Nanobody design against a Streptomyces acyl carrier protein

Target, acyl carrier protein: MEELRLLPEHERRELVETLVVEEFRSALFMTPQDEFPLDTGFLDMGLTSLRLSEVKLSLEKKLECEISTAALFGHPTAGQLIDHLCA

Starting nanobody, numbered sequentially along the chain: QVQLQESGGGLVQPGGSLRLSCTASESVSIFGPAGWYRQISGKERELVARISSLGTRIDYSDSVKGRFTITRDNTKNTVYLQMNSLKRGDTAVYYCNAIVLYGSRLRNIWGQGTQVTVSS

This is the structural model for those sequences.
Amino acid sequence: MEELRLLPEHERRELVETLVVEEFRSALFMTPQDEFPLDTGFLDMGLTSLRLSEVKLSLEKKLECEISTAALFGHPTAGQLIDHLCA
Amino acid sequence: QVQLQESGGGLVQPGGSLRLSCTASESVSIFGPAGWYRQISGKERELVARISSLGTRIDYSDSVKGRFTITRDNTKNTVYLQMNSLKRGDTAVYYCNAIVLYGSRLRNIWGQGTQVTVSS
């Protein structure tokens, strides 16, 4: 997190977006060529609750922060999650 | 061990051009915000240009605006600096900096530096 806090806000947000999107691409078996929809619900994209929990743990490790279960399920799109993580 | 590899420095006449390249290791999962800094002899290191992870935001120092262009190719984990209309005052060691994801950790890494000399 120290690296993230040193960045200008726009760089930090874009890095968080990159991390979140790449984690969900991997979990959904998407290719780098696939456009990732920021406004589609994770479960509507076919992600199971178990797989979503695994993504949560991976993001917490990479971002060195806690993402509560309530925050994750209260922000069920990548765009909403990114907004929450950058607030 | 994650590294940045710089290339493209050298000797050039005033008004000339150089293109610097900086490539992150293949072991890097994400090549994040990156940029170029320079250290003119006897002065503190200063920002030259930075580019955000997706390339949507770019910052230049006033001294290089209109002459230098930063770009990135994330498929190659590489950032470039095109330096046009070079002046003697641009003589410096140029350092690449990037935030990368390596081994599930974010790392702030620096290259070894490449010398740019503008001289007639």

All structures and outcomes described here were computed, and none was checked by experiment.

Round 1. Two CDR2 mutations, R to Y at position 50 and T to S at position 56, made predicted binding much weaker than for the starting nanobody, the first reference. R50 had formed a salt bridge with target E11, and T56 a hydrogen bond with target E14. The variant could not be placed reliably. Tyrosine cannot supply arginine's charge, a plausible cost, although the mutations were not separated.

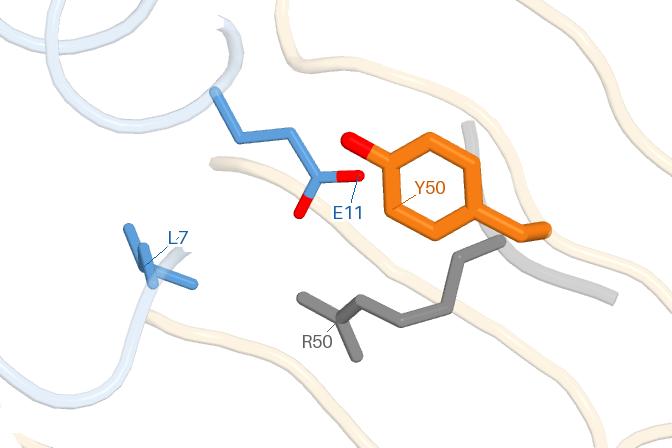
R to Y at position 50 near target L7 and E11, with the old side chain in gray, the new one in orange and target residues in blue. The close-ups each come from a single predicted structure, whose polar contacts are dashed; the text goes by what most predictions agree on, which may be fewer bonds.

Round 2. Combining T to A at position 56 with I to Y at position 99 in CDR3 was predicted to be damaging. Alanine lacks the hydroxyl that T56 could offer target E14, while tyrosine brought a larger, more polar group to where I99 had rested against target E3 and L7. No dependable model of the complex emerged, and either mutation could have been responsible.

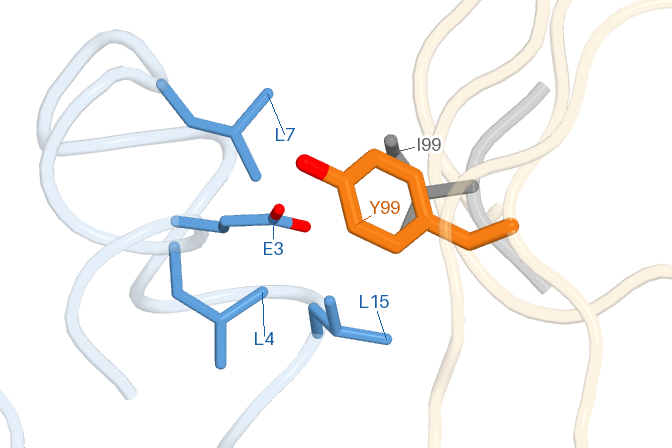
I to Y at position 99, with target E3, L4, L7 and L15.

Round 3. On its own, T to Y at position 56 was predicted to be tolerated, with no clear gain or loss. Tyrosine still lay against target E14 but gave up the hydrogen bond, which therefore seemed dispensable. A potentially repulsive approach of binder D59 to target E11 also disappeared and may have compensated. The reference stayed unchanged.

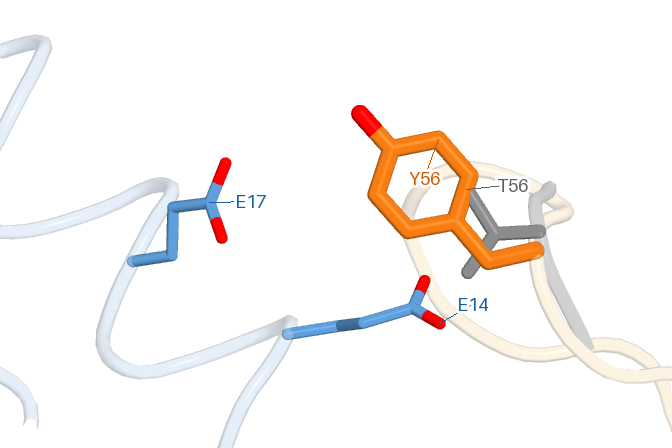
T to Y at position 56, with target E14 and E17.

Round 4. The single mutation R to T at position 50 was predicted to bind worse. Threonine is short and neutral, so it could not reproduce the salt bridge to target E11. The variant's placement was uncertain, but together with round 1 the result suggested that this glutamate needed a long, positive partner.

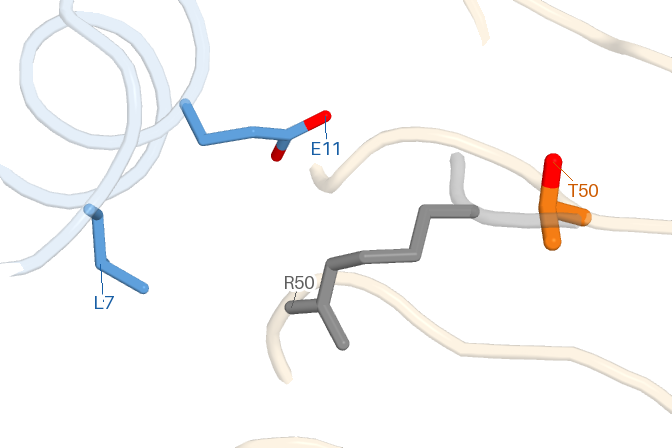
R to T at position 50, with target L7 and E11.

Round 5. A variant with I to Y at position 30 in CDR1 and S to N at position 52 in CDR2 underperformed in silico. I30 had leaned on target T18 and L19, and S52 had hydrogen-bonded to target E14. Both replacements were larger and might have crowded the target helix, but without a trustworthy pose neither could be singled out.

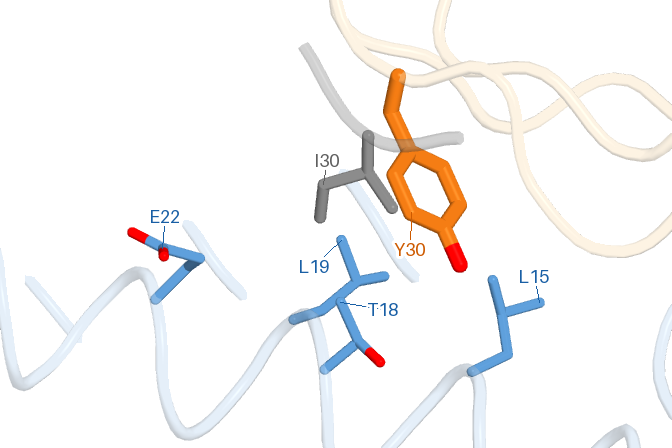
I to Y at position 30, with target L15, T18, L19 and E22.

Round 6. With P to M at position 33 in CDR1 and S to K at position 52, predicted binding was far weaker. P33 had nestled among target L7, E11 and L15, and S52 had sat against target E14. The variant found no convincing orientation. Lysine's charge might seem to suit a glutamate, but two long, flexible side chains may have been too much for sites previously filled by compact ones.

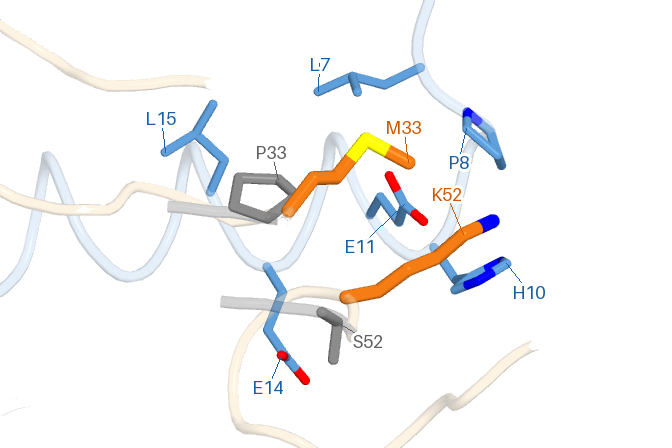
P to M at position 33 and S to K at position 52, overlaid on the earlier design's pose, with target L7, P8, H10, E11, E14 and L15.

Round 7. Mutating L to D at position 106 in CDR3 was predicted to be severely damaging. The leucine had made hydrophobic contact with target L4 and L15. Burying a carboxylate among leucines would carry a heavy desolvation cost, which probably explained why no reliable complex was obtained.

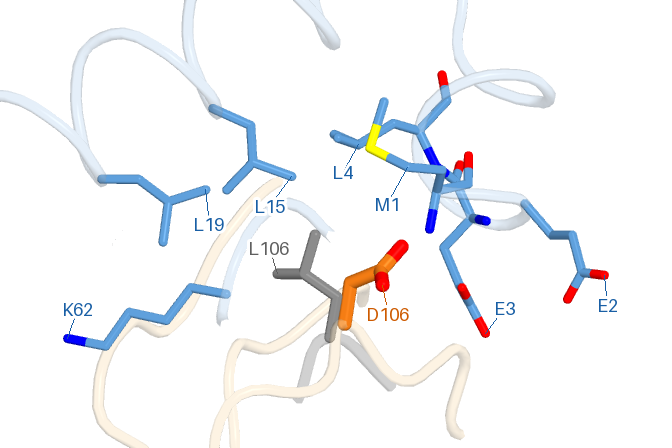
L to D at position 106, overlaid on the earlier design's pose, with target M1, E2, E3, L4, L15, L19 and K62.

Round 8. S to L at position 53 in CDR2 was predicted to be advantageous. The backbone hydrogen bond to target E14 survived, while the packing shifted from E14 to target L15 and T18. This added nonpolar contact apparently outweighed packing lost elsewhere: binder I30 with target T18, binder P33 with target L7, and binder T56 with target E14. The variant became the reference.

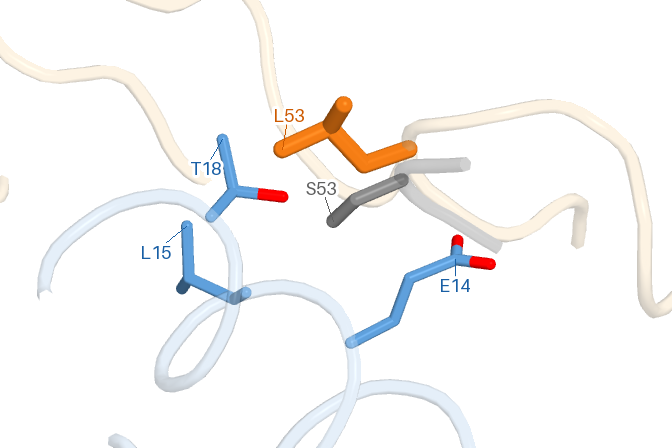
S to L at position 53, with target E14, L15 and T18.

Round 9. Pairing P to K at position 33 with N to T at position 108 in CDR3 gave a design predicted to bind much worse. P33 had been tucked against target E11 and L15, whereas N108 only grazed target E3. Losing the proline was thus the likelier cause, echoing round 6, but it was never tested alone and the new pose was unresolved.

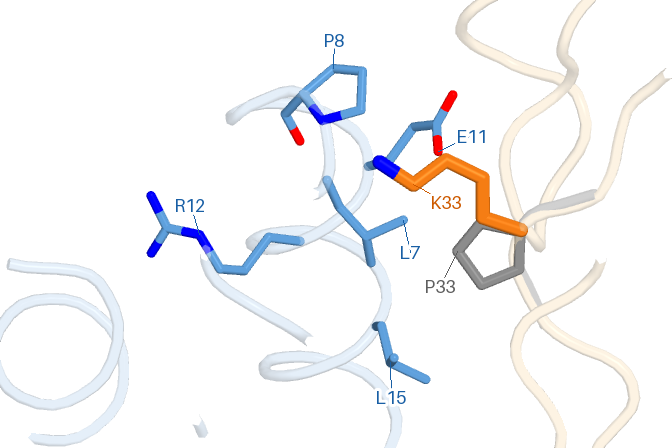
P to K at position 33, overlaid on the earlier design's pose, with target L7, P8, E11, R12 and L15.

Round 10. Predicted binding was much weaker after S to H at position 52. In the reference, serine touched target E11 and hydrogen-bonded to target E14. Histidine can also form hydrogen bonds, but its ring was probably too bulky for this gap, and the variant had no well-defined placement.

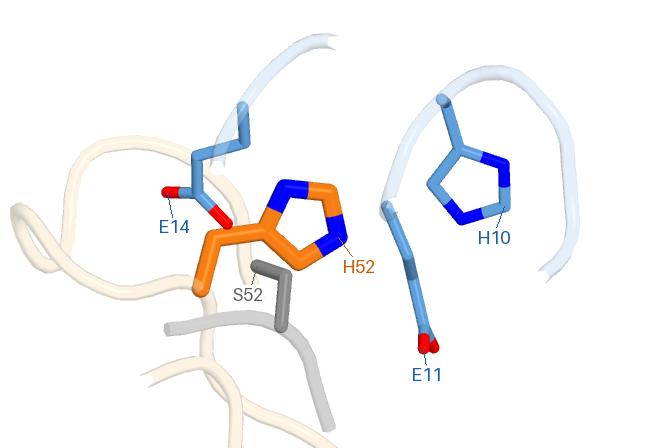
S to H at position 52, with target H10, E11 and E14.

Round 11. S to N at position 52, this time alone, was predicted to be neutral. Asparagine kept the hydrogen bond to target E14 and packed there instead of on target E11. Binder L53 moved from target L15 and T18 to E14, and binder T56 lost its hydrogen bond. The site seemed to accept a modest polar group, which cast suspicion on the tyrosine in round 5, albeit in a different background. The reference kept serine.

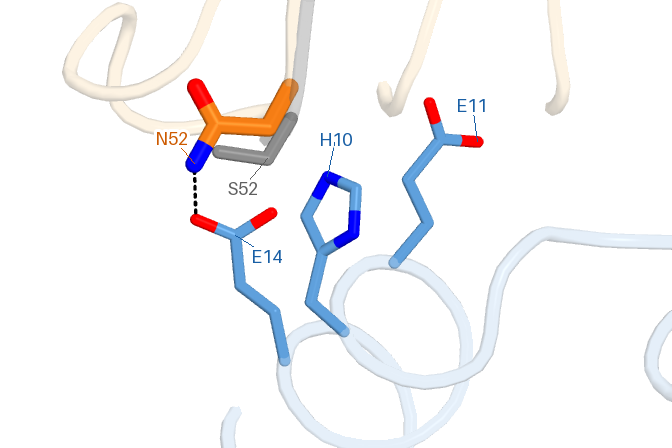
S to N at position 52, with target H10, E11 and E14.

Round 12. The CDR2 mutation L to V at position 54 underperformed in silico. Both residues packed against target E14 and hydrogen-bonded to it through the backbone, so the contacts did not explain the decline.

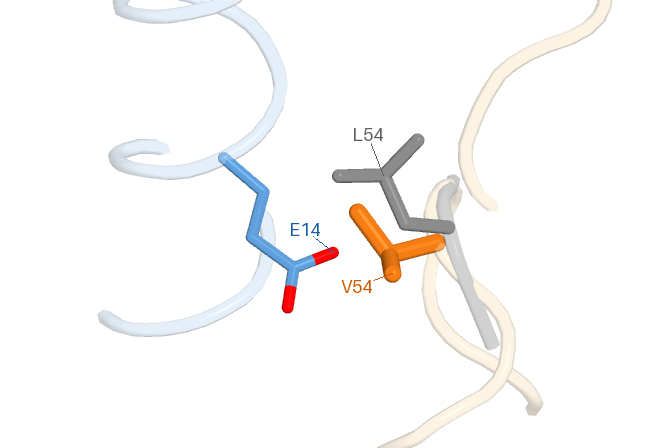
L to V at position 54, with target E14.

Round 13. Changing G to S at position 103 in CDR3 left predicted binding essentially unchanged. Neither residue made persistent contact with the target, and the loop appeared to have room for a small side chain. Glycine was retained.

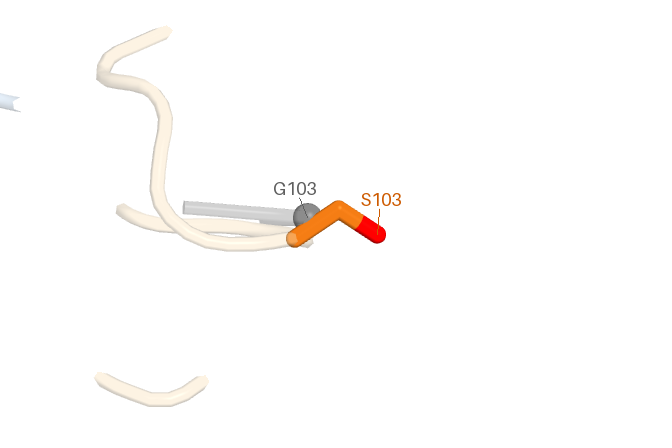
G to S at position 103, with no target residue near enough to be drawn.

Round 14. L to E at position 101 in CDR3 was predicted to bind worse. Packing against target K62 gave way to a salt bridge with it. Binder F31 gained contact with target T18, L19 and E22, while binder I30 left target L19 and binder L53 left target L15. An exposed ion pair may have been worth less than nonpolar contact with the lysine's long chain.

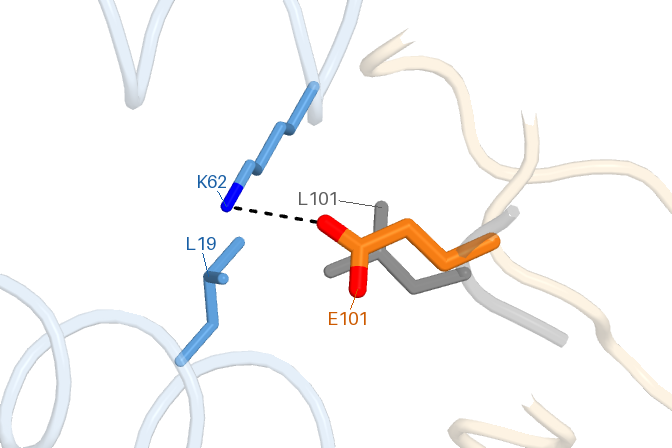
L to E at position 101, with target L19 and K62.

Round 15. Predicted binding was stronger with I to F at position 99. Isoleucine had reached only target L7 in the reference, whereas phenylalanine spanned target E3, L4 and L7. Binder P33 regained target L7, and binder N108 hydrogen-bonded to target E3. The ring seemed to fill this largely hydrophobic patch better, so any cost of tyrosine in round 2 may have come from its hydroxyl. F99 entered the reference.

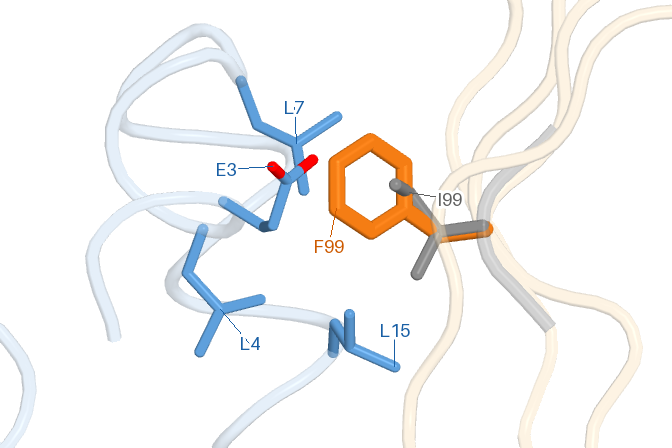
I to F at position 99, with target E3, L4, L7 and L15.

Round 16. Together, S to R at position 29 in CDR1 and N to K at position 108 outperformed the reference in silico. S29 had no lasting target contact, but R29 formed a salt bridge with target E22. K108 packed against target E3 in place of the hydrogen bond. Binder F31 settled onto target L15, T18 and L19, while binder I30, P33 and R50 lost packing on target L19, L15 and E11, respectively. Added positive charge plausibly suited this acidic surface, though the individual contributions were unknown. Both mutations were carried forward.

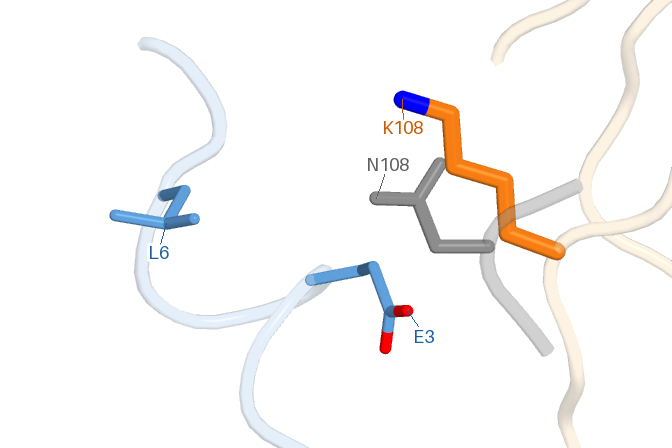
N to K at position 108, with target E3 and L6.

Round 17. F to K at position 31 in CDR1 was predicted to be highly damaging. Lysine abandoned the phenylalanine's packing on target L15, T18 and L19 and took over the salt bridge to target E22 from binder R29. Binder L53 regained target L15 and binder R105 paired with target E64, but these apparently could not repay the loss of aromatic cover.

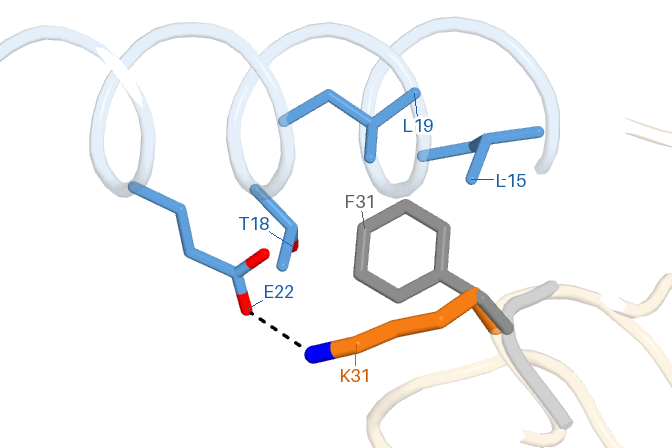
F to K at position 31, with target L15, T18, L19 and E22.

Round 18. The CDR3 pair L to I at position 101 and Y to I at position 102 was predicted to bind better. I101 still packed on target K62, and position 102 remained without steady target contact. Elsewhere, binder R105 formed a salt bridge with target E64 and binder L106 a backbone-to-backbone hydrogen bond with target K62, while binder F99 lost target L4. The gain may have come indirectly from a reshaped loop and could not be assigned to either mutation. Both joined the reference.

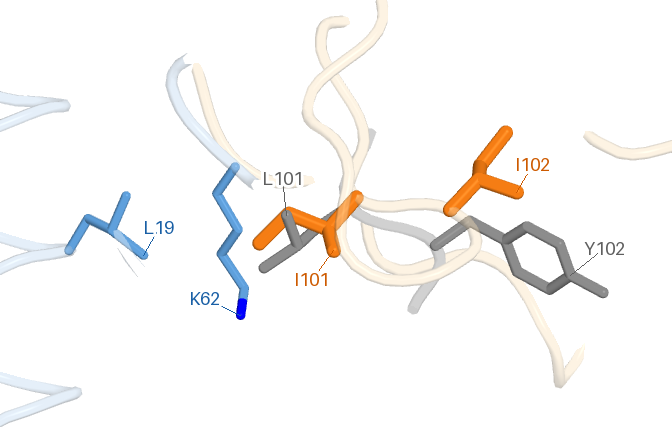
L to I at position 101 and Y to I at position 102, with target L19 and K62.

Round 19. L to N at position 54 with L to V at position 106 substantially underperformed in silico. N54 added a hydrogen bond to target E14, but binder S52 and L53 lost theirs. V106 kept its backbone bond to target K62 and packed there, giving up the leucine's contacts with target M1, L4 and L15. Either disturbance could have mattered, and the mutations were not adopted.

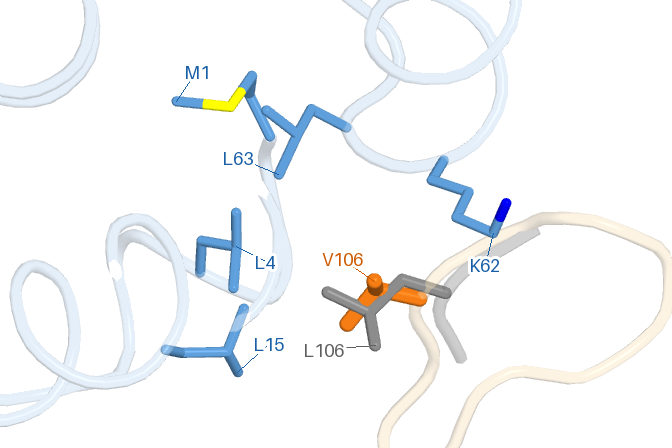
L to V at position 106, with target M1, L4, L15, K62 and L63.

The best design was the reference from round 18, carrying R29, L53, F99, I101, I102 and K108. It had a confidently modelled interface and was predicted to bind far better than the starting nanobody.

Final sequence: QVQLQESGGGLVQPGGSLRLSCTASESVRIFGPAGWYRQISGKERELVARISLLGTRIDYSDSVKGRFTITRDNTKNTVYLQMNSLKRGDTAVYYCNAFVIIGSRLRKIWGQGTQVTVSS

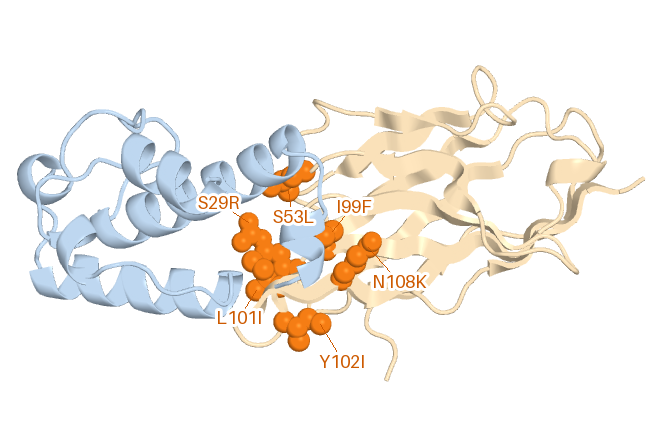
The final complex, with the target in pale blue, the binder in pale orange and side chains that differ from the start as orange spheres.

Overall, the predictions favored substantial nonpolar side chains over the target's hydrophobic surface: binder F31 on target L15, T18 and L19, binder L106 on target M1, L4 and L15, and binder F99 on target M1, E3 and L7. They also favored leucine at binder position 53 beside target T18, and leucine or isoleucine at binder position 101 against target K62. Around this core, the preferred design placed arginines opposite glutamates, with binder R50 on target E11, binder R29 on target E22, and binder R105 and R107 on target E64. Target E14 was held by hydrogen bonds from CDR2, where the models preferred serine or asparagine at position 52 and leucine at position 54, with more freedom at position 56.

The predictions argued against charge at binder positions 31, 101 and 106, bulk at position 52, and removal of R50. Replacing binder P33 also looked risky, although it was only tested alongside other mutations. A new salt bridge or hydrogen bond was not enough to improve predicted binding in variants that gave up hydrophobic packing.